Nanobody design against a bacterial acylphosphatase

Target, a bacterial acylphosphatase: MPSIKRIHLIIHGIVQGVNFRFSTRQKALSLGLKGWVRNKKDGSVEAVAEGSEEAISEFIKWCNIGPEMANVTKVQIKEVTASSMLGKFSIEF

Starting nanobody, numbered sequentially along its chain: EVQLVESGGGLVQTGDSLRLSCAASGSTRSIHAWAWFRQAPGKQRELVARVASGEDPKYADFAKVRFTISRDTAKQTVYLQMSSLRPEDTAVYYCAVILGDRDYWGQGTQVTVSS

This is the structural model for those sequences.
């Protein structure tokens, strides 16, 4: 059976005000991922994504690039385990 | 650009009802989500209720029986109807919206529930 992975990302750079959260949601939905994305007060973007290892790998590749107006300088990633269920990929506060 | 103004807070007694309002003005086209948050002294700010475009409202566990979020799209206003209020509901209540790649927050309205 394909394993389900859940990752936590912190995305740094010029990543707020450049359509990052909307673009991330669209990419995550296209990959069938569950989770969420939000803007942090420090200027970074935070995301949690859950899905197949293959979809997660593609999502990470995209997050290192971002939408055209973004300039991603660092992506911190860790695999996480949690009992709570995630829903349809959403933009959060 | 959007400005948010909360109103309707105040001092009430246990068991009372209260309706909070949040009026949005400015460039309010394409608001993706409305939410109410609250923050009690010494505690982290927490979601109370949220409604996103095209979706049913979502509530925190403590709110789903006693509180109702609703919208009046003609007035660009979101409401929080609070019933059966308890002292633990005492907090500053904040309205928030997601518009494009920006978050907007109101200044908050104080709700105090006495015994």
């Amino acid at each position: 059976m394909p394993s389900i992975k859940r990752i936590h990302l912190i995305i740094h750079g010029i990543v707020q005000g450049v359509n990052f959260r909307f673009s991330t949601r669209q990419k995550a939905l296209s990959l069938g991922l569950k989770g969420w994305v939000r803007n942090k007060k420090d200027g970074s973007v935070e995301a949690v994504a859950e899905g197949s290892e293959e979809a997660i790998s593609e999502f990470i590749k995209w997050c290192n690039i971002g939408p055209e107006m973004a300039n991603v300088t660092k992506v911190q990633i860790k695999e996480v385990t949690a009992s709570s269920m995630l829903g349809k990929f959403s933009i959060e506060f | 650009e959007v400005q948010l103004v909360e109103s309707g807070g105040g001092l009430v007694q246990t068991g009372d009802s209260l309706r909070l309002s949040c009026a949005a003005s400015g460039s309010t086209r394409s608001i993706h989500a409305w939410a109410w948050f609250r923050q009690a002294p010494g505690k982290q700010r927490e979601l109370v209720a949220r409604v996103a475009s095209g979706e049913d409202p979502k509530y925190a566990d403590f709110a789903k029986v006693r509180f109702t979020i609703s919208r009046d799209t003609a007035k660009q206003t979101v409401y929080l109807q609070m019933s059966s209020l308890r002292p633990e509901d005492t907090a500053v209540y904040y309205c928030a919206v997601i518009l494009g790649d920006r978050d907007y927050w109101g200044q908050g309205t104080q709700v105090t529930v006495s015994s």

All structures and binding outcomes here are computed from models of the complex, and none is measured.

Would A52N, S53I, P57T and D103I together count as an affinity-maturing change? The first three sit in CDR2 without steady target contact, while D103 in CDR3 forms a salt bridge with the target's R21. No, predicted affinity erodes, and the starting design remains the running best. The variant cannot be placed confidently on the target. Isoleucine cannot pair with arginine's charge, a plausible cause, though the CDR2 mutations may contribute.

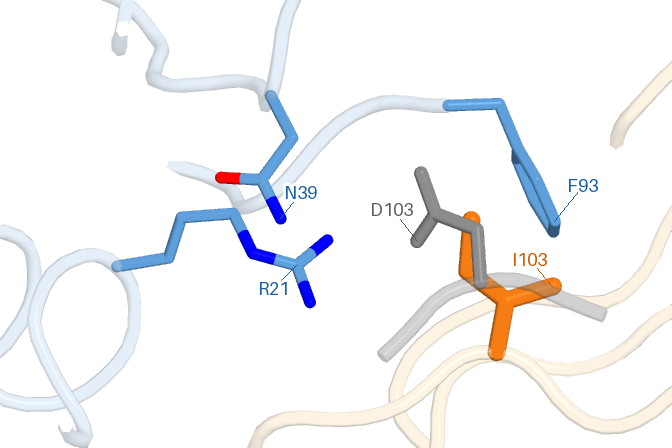
D103I beside the target's R21, N39 and F93, with the old side chain gray, the new one orange and target residues blue. These views use one predicted model apiece and draw its polar contacts as dashes; the text goes by what most predictions agree on, which may be fewer bonds.

Could A33D and R50V give the binder a tighter hold? A33 in CDR1 grazes the target's F93, and R50 in CDR2 hydrogen-bonds to the backbone of the target's I91 and pairs with its E92. No, the predicted hold is looser, with no reliable pose. Valine can make neither polar contact, and aspartate probably puts an unwelcome charge beside an aromatic ring.

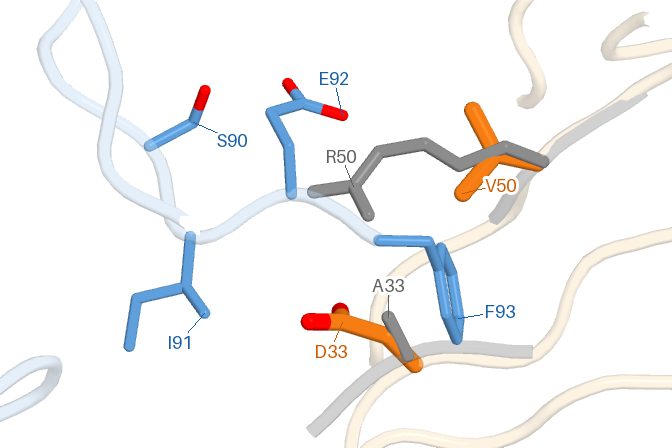
R50V and A33D, overlaid on the earlier pose, with the target's S90, I91, E92 and F93.

So if I introduce A96G and V97G in CDR3, does binding go down? A96 rests against the target's F93, which V97 only brushes. Yes, predicted binding drops, and the binding position becomes uncertain. Adjacent glycines remove nonpolar surface and may make the base of the loop too flexible.

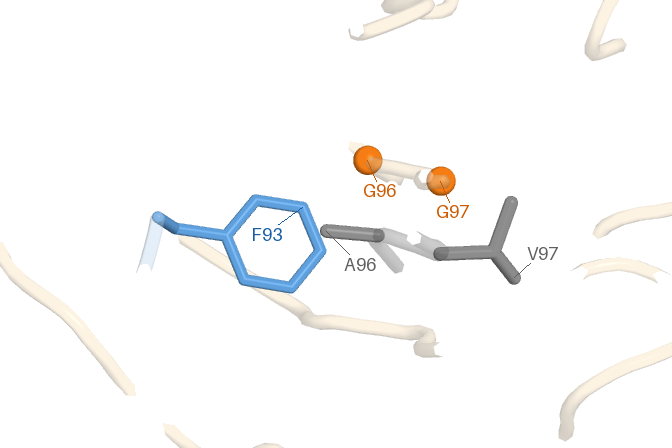
A96G and V97G with the target's F93.

Would R50A, A96M, G100S and D101H mature affinity? R50 holds the target's I91 and E92, A96 meets its F93, and G100 skims its R21. D101 in CDR3 hydrogen-bonds to the target's backbone from G17 through R21, forms a salt bridge with R21, and uses its own backbone to bond with the target's R21 and N39. No, predicted affinity erodes sharply, and no convincing complex emerges. A run of backbone NH groups is a natural cradle for a small carboxylate, so losing D101 is the leading suspect among these mutations.

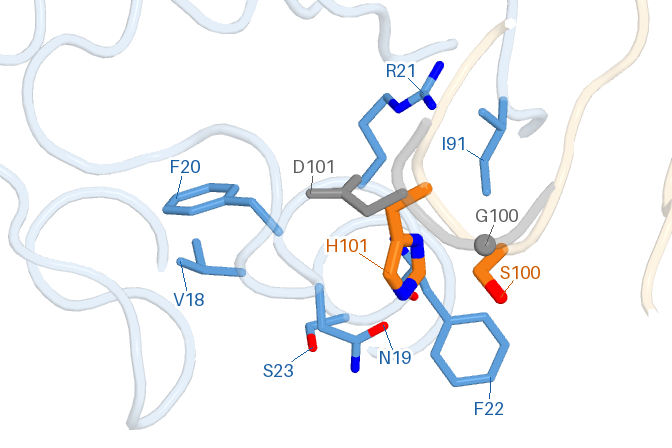
D101H and G100S, overlaid on the earlier pose, with the target's V18 through S23 and I91.

Could D56S, I98L, G100N and R102P tighten the hold? D56 in CDR2 has no lasting contact. In CDR3, I98 lies against the target's I91, E92 and F93, while G100 and R102 graze its R21. No, the modelled hold is far looser, and the pose is unresolved. Proline may distort the backbone next to D101, and leucine may fit less snugly than isoleucine, but these effects cannot be separated.

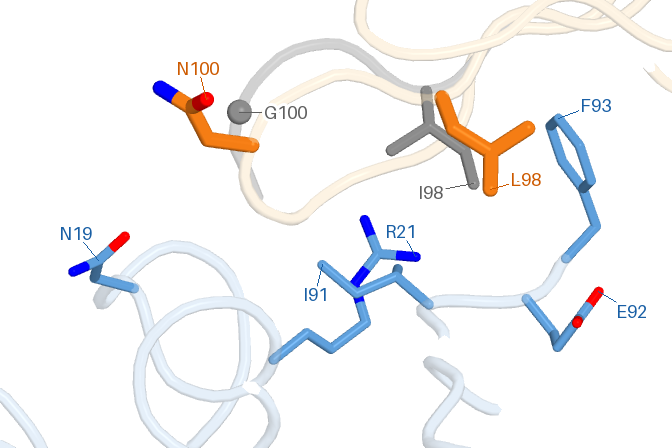
I98L and G100N, overlaid on the earlier pose, with the target's N19, R21, I91, E92 and F93.

If I introduce I98Y and D101G, does binding fall? I98 covers the target's I91 to F93, and D101 sits in its G17 to R21 cradle. Yes, predicted binding drops steeply, leaving no dependable pose. Glycine has nothing to offer the cradle, and tyrosine may be too bulky for isoleucine's place.

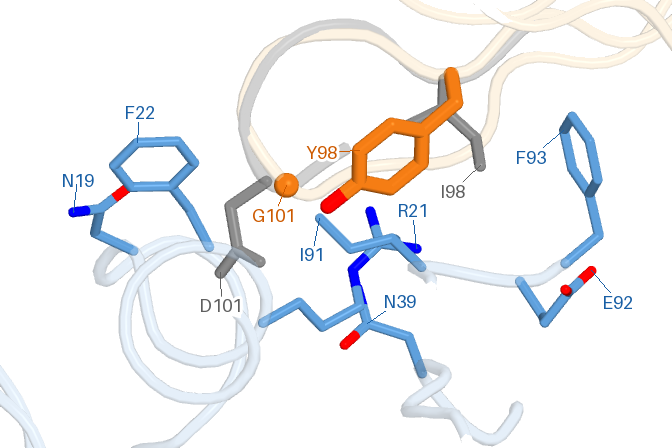
D101G and I98Y, overlaid on the earlier pose, with target residues including N19, R21 and F93.

Would G54N, D56S, R102L and D103F be affinity-maturing? G54 and D56 in CDR2 make no consistent contact, R102 brushes the target's R21, and D103 pairs with that arginine. No, computed affinity erodes greatly, and the binder finds no clear placement. As with isoleucine, a nonpolar residue at 103 gives up the salt bridge, which may explain the loss.

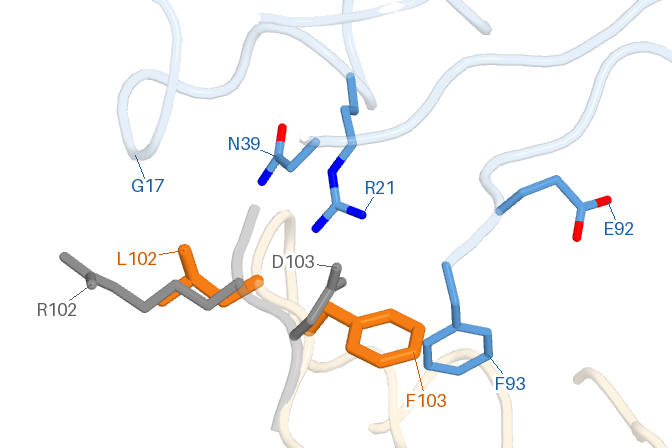
D103F and R102L, overlaid on the earlier pose, with target residues including G17, R21 and F93.

Could A35P and D103I give a tighter hold? A35 in CDR1 sits against the target's F93, and D103 bridges to its R21. No, the expected hold is much looser, with no trustworthy pose. Besides the missing charge pair, proline could disrupt the binder strand that faces F93.

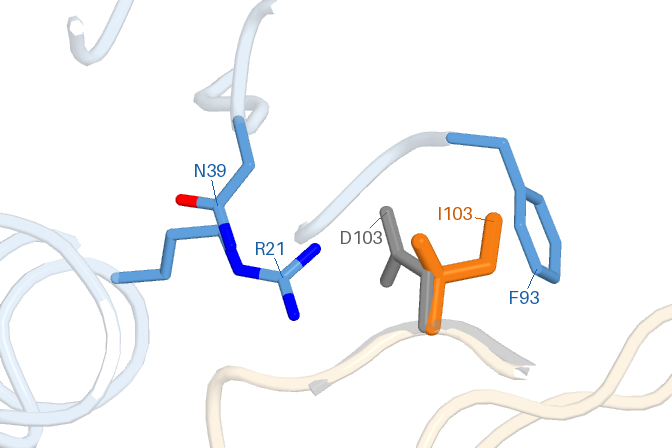
D103I, overlaid on the earlier pose, with the target's R21, N39 and F93.

So if I introduce R50K and D103E, does binding go down? R50 pairs with the target's E92 and bonds to its I91 backbone, while D103 pairs with its R21. Yes, predicted binding drops, and the complex is uncertain. Both charges are preserved, so reach and hydrogen-bond geometry probably matter at one or both positions.

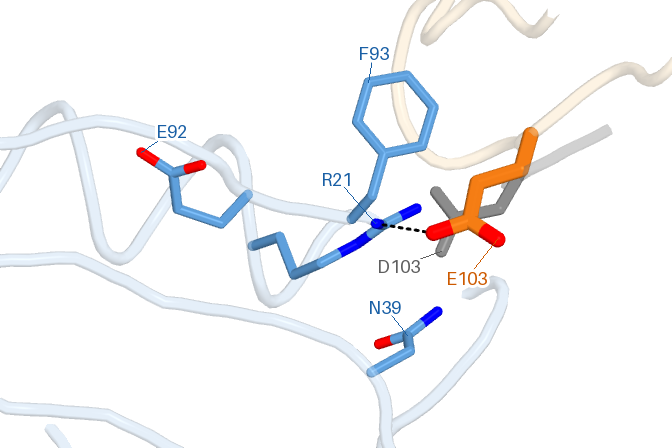
D103E with the target's R21, N39, E92 and F93.

Would R102S and D103S mature affinity? R102 has only glancing contact with the target's R21, whereas D103 forms a salt bridge with it. No, predicted affinity erodes heavily, and no pose stands out. Serine is polar but uncharged, and is probably a poor substitute for aspartate opposite arginine.

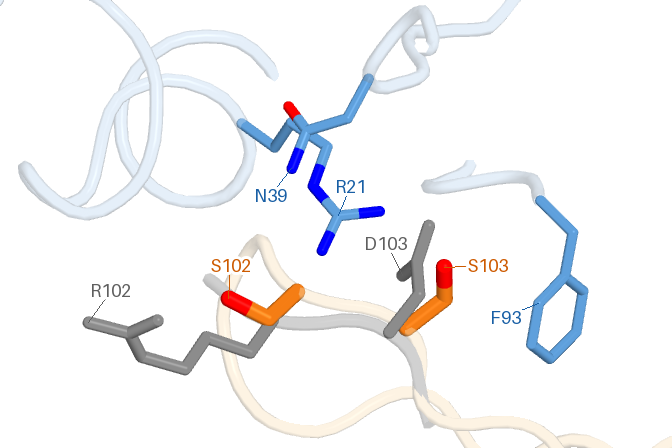
D103S and R102S, overlaid on the earlier pose, with the target's R21, N39 and F93.

Could K58F and R102L give the binder a tighter hold? K58 in CDR2 has no steady contact, and R102 skims the target's R21. Yes, the predicted hold is tighter, and this variant becomes the running best. L102 settles against the target's Q16 and G17, while F58 has no steady partner. D101 gains a backbone-to-backbone hydrogen bond with the target's G17 and contact with its F22. R50 and I98 lose their contacts with the target's I91, and framework R45 is no longer close to the like-charged target K41. Leucine plausibly adds packing while removing a positive charge near R21, although K58F may share the credit. Its earlier showing alongside D103F suggests that it cannot offset losing D103.

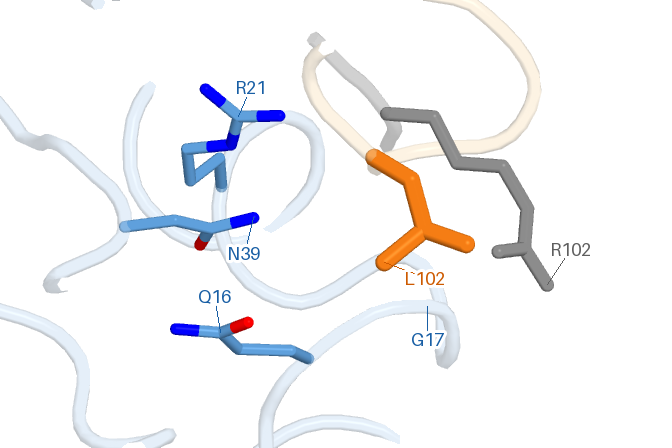
R102L with the target's Q16, G17, R21 and N39.

If I now introduce H32N and R50Q, does binding go down? H32 in CDR1 leans on the target's F22, and R50 forms a salt bridge with its E92. Yes, predicted binding drops. N32 still meets F22, but Q50 only brushes the target's I91, E92 and F93. The salt bridge is gone without a firm replacement, and asparagine may cover F22 less well than histidine's ring. Either could be responsible.

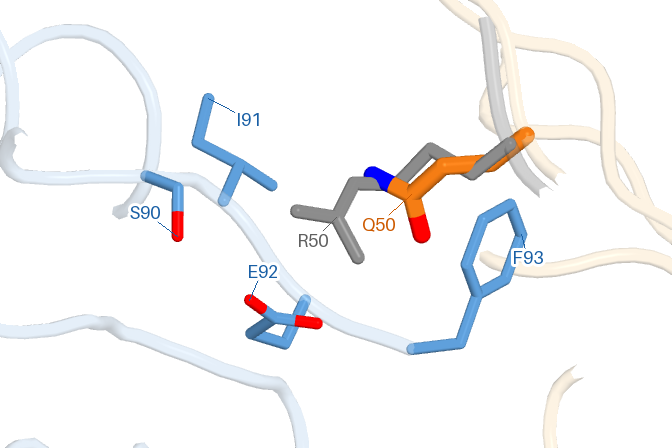
R50Q with the target's S90, I91, E92 and F93.

Would A35I, A96M, D101Y and D103Y count as affinity-maturing? A35, A96 and D103 all touch the target's F93, D101 occupies the backbone cradle, and both aspartates pair with the target's R21. No, predicted affinity erodes severely, with no credible pose. Both carboxylates are lost, and the larger side chains probably crowd the space for F93.

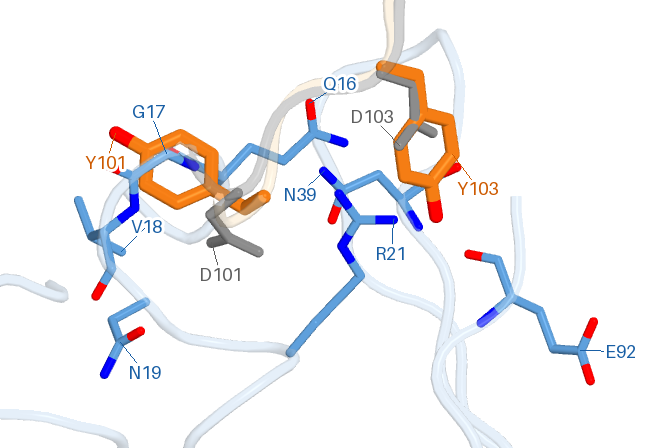
D101Y and D103Y, overlaid on the earlier pose, with the target's Q16 through N19, R21, N39 and E92.

Could E55L and V97T tighten the hold? E55 in CDR2 forms a salt bridge with the target's R25, and V97 grazes its F93. No, the modelled hold is far looser. L55 has no stable contact, while T97 grazes F93 much as valine does. That points to the lost pairing with R25, though a more polar residue at 97 could also unsettle CDR3.

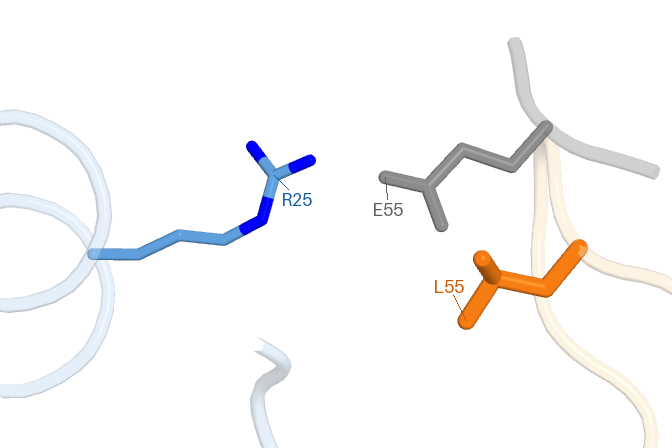
E55L with the target's R25.

So if I introduce S30G, R50Q, A52T and G100N, does binding go down? S30 in CDR1 and A52 in CDR2 lack steady contacts, R50 pairs with the target's E92, and G100 brushes its G17. No, predicted binding goes up, and all four mutations enter the running best. Q50 hydrogen-bonds to the target's I91 backbone and lies against its F93. G30 and T52 make no steady contact, N100 still only brushes G17, and D101 loses its contact with the target's F22. The E92 salt bridge is therefore dispensable here. Glutamine may compensate when it is well seated, but R50Q fared worse alongside H32N, so its value seems to depend on the accompanying mutations.

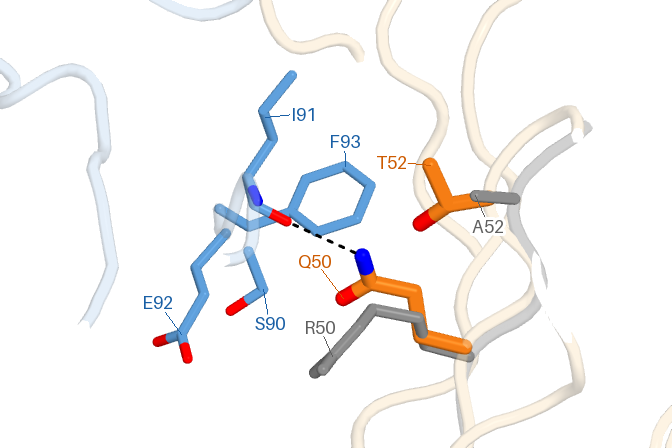
R50Q and A52T with the target's S90, I91, E92 and F93.

Would S53I and G54D mature affinity? Both positions are in CDR2, and neither has a steady target contact. Yes, predicted affinity matures, making this the running best. I53 just reaches the target's F22, and D54 has no regular partner. These contacts explain little. Extra nonpolar surface near F22 or a change in loop shape might help.

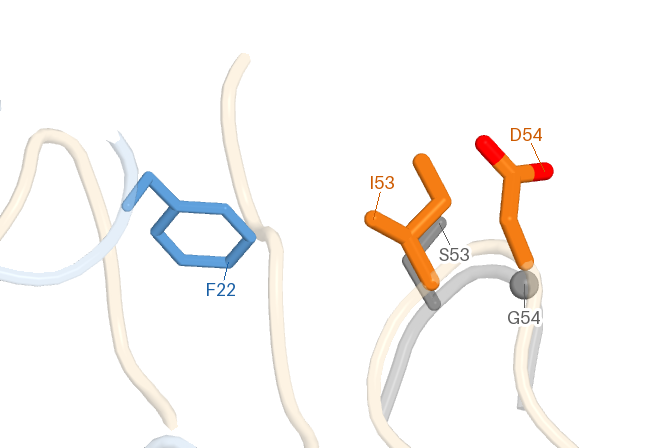
S53I and G54D with the target's F22.

Could I98Y and D101V give a tighter hold? I98 now rests on the target's R21 and F93, and D101 remains in the cradle, paired with R21. No, the predicted hold is much looser, and the binder cannot be placed with confidence. Valine is close to aspartate in size but cannot accept the cradle's hydrogen bonds, and tyrosine may again be too large.

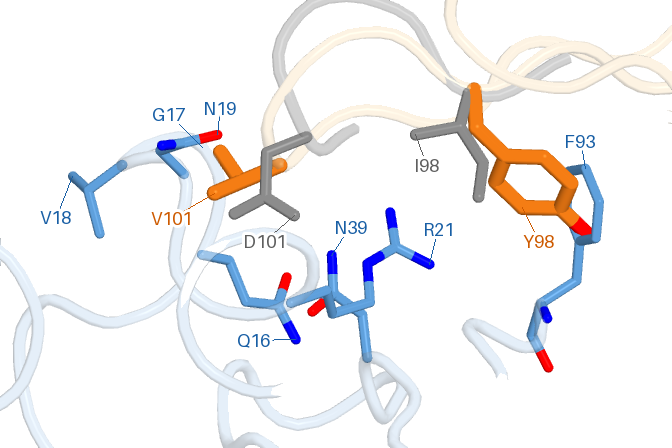
D101V and I98Y, overlaid on the earlier pose, with the target's Q16 through N19, R21, N39 and F93.

If I introduce H32N and E55G, does binding fall? H32 lies against the target's F22, while E55 both rests on its R25 and forms a salt bridge with it. Yes, predicted binding drops sharply. N32 keeps F22 and adds a hydrogen bond to the target's N19. G55 loses contact, and T52 and D54 engage R25 instead, D54 through a salt bridge. Meanwhile Q50 no longer rests on the target's F93, L102 leaves its Q16, and D101 loses the backbone-to-backbone bond with its G17. The substitute contacts seem to come at the cost of a poorer fit elsewhere.

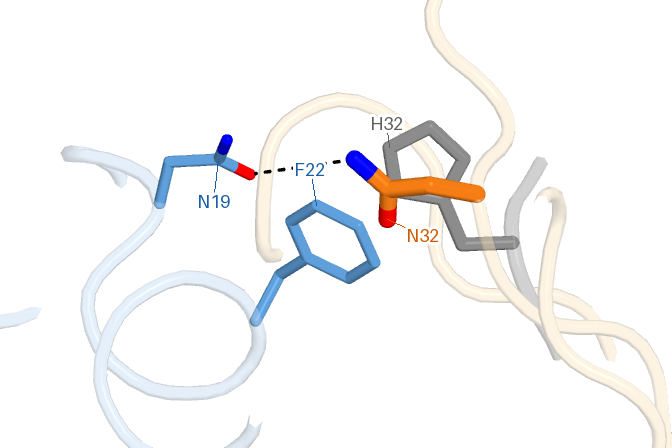
H32N with the target's N19 and F22.

Would R29S and E55G be an affinity-maturing change? R29 in CDR1 has no steady contact, and E55 pairs with the target's R25. No, predicted affinity erodes greatly. Neither new residue holds the target. H32 gains a hydrogen bond to the target's N19 and T52 engages its R25, but D101 loses its backbone-to-backbone bond with G17 and its bonds to the V18 and N19 backbone. Every variant lacking E55 fares far worse, suggesting that its grip on R25 helps keep the whole binder aligned.

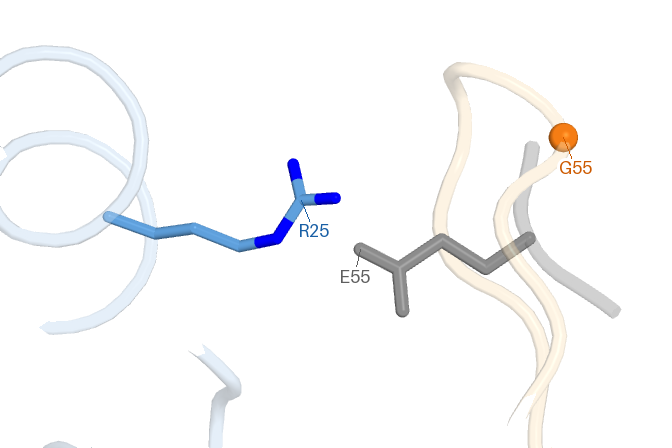
E55G with the target's R25.

The overall best carries S30G, R50Q, A52T, S53I, G54D, K58F, G100N and R102L. It is predicted to bind far better than the starting design, with moderate confidence in the modelled interface.

Final nanobody: EVQLVESGGGLVQTGDSLRLSCAASGSTRGIHAWAWFRQAPGKQRELVAQVTIDEDPFYADFAKVRFTISRDTAKQTVYLQMSSLRPEDTAVYYCAVILNDLDYWGQGTQVTVSS

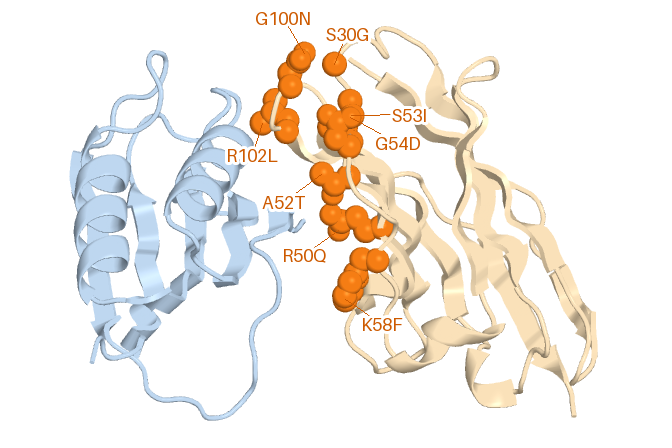
The final complex, with the target pale blue, the binder pale orange and side chains that differ from the start as orange spheres.

The predictions favor a binder with acidic side chains in three places: D101 in the target's G17 to R21 backbone cradle, D103 against its R21, and E55 against its R25. Every variant replacing one of these fares worse, although always with other mutations present.

Around the target's F93, the models favor a nonpolar pocket of small A33, A35 and A96, branched I98, and aromatic framework residues F37 and W105. At its edge, Q50 can bond to the target's I91 backbone without needing a positive charge. The best design also sets leucine at 102 against the target's Q16 and G17, and H32 and T52 against its F22.

The predictions argue against removing those carboxylates, putting bulk or charge into the F93 pocket, and introducing proline or paired glycines beside the main contacts. They also favor keeping D101 fully seated over gaining new hydrogen bonds at the rim.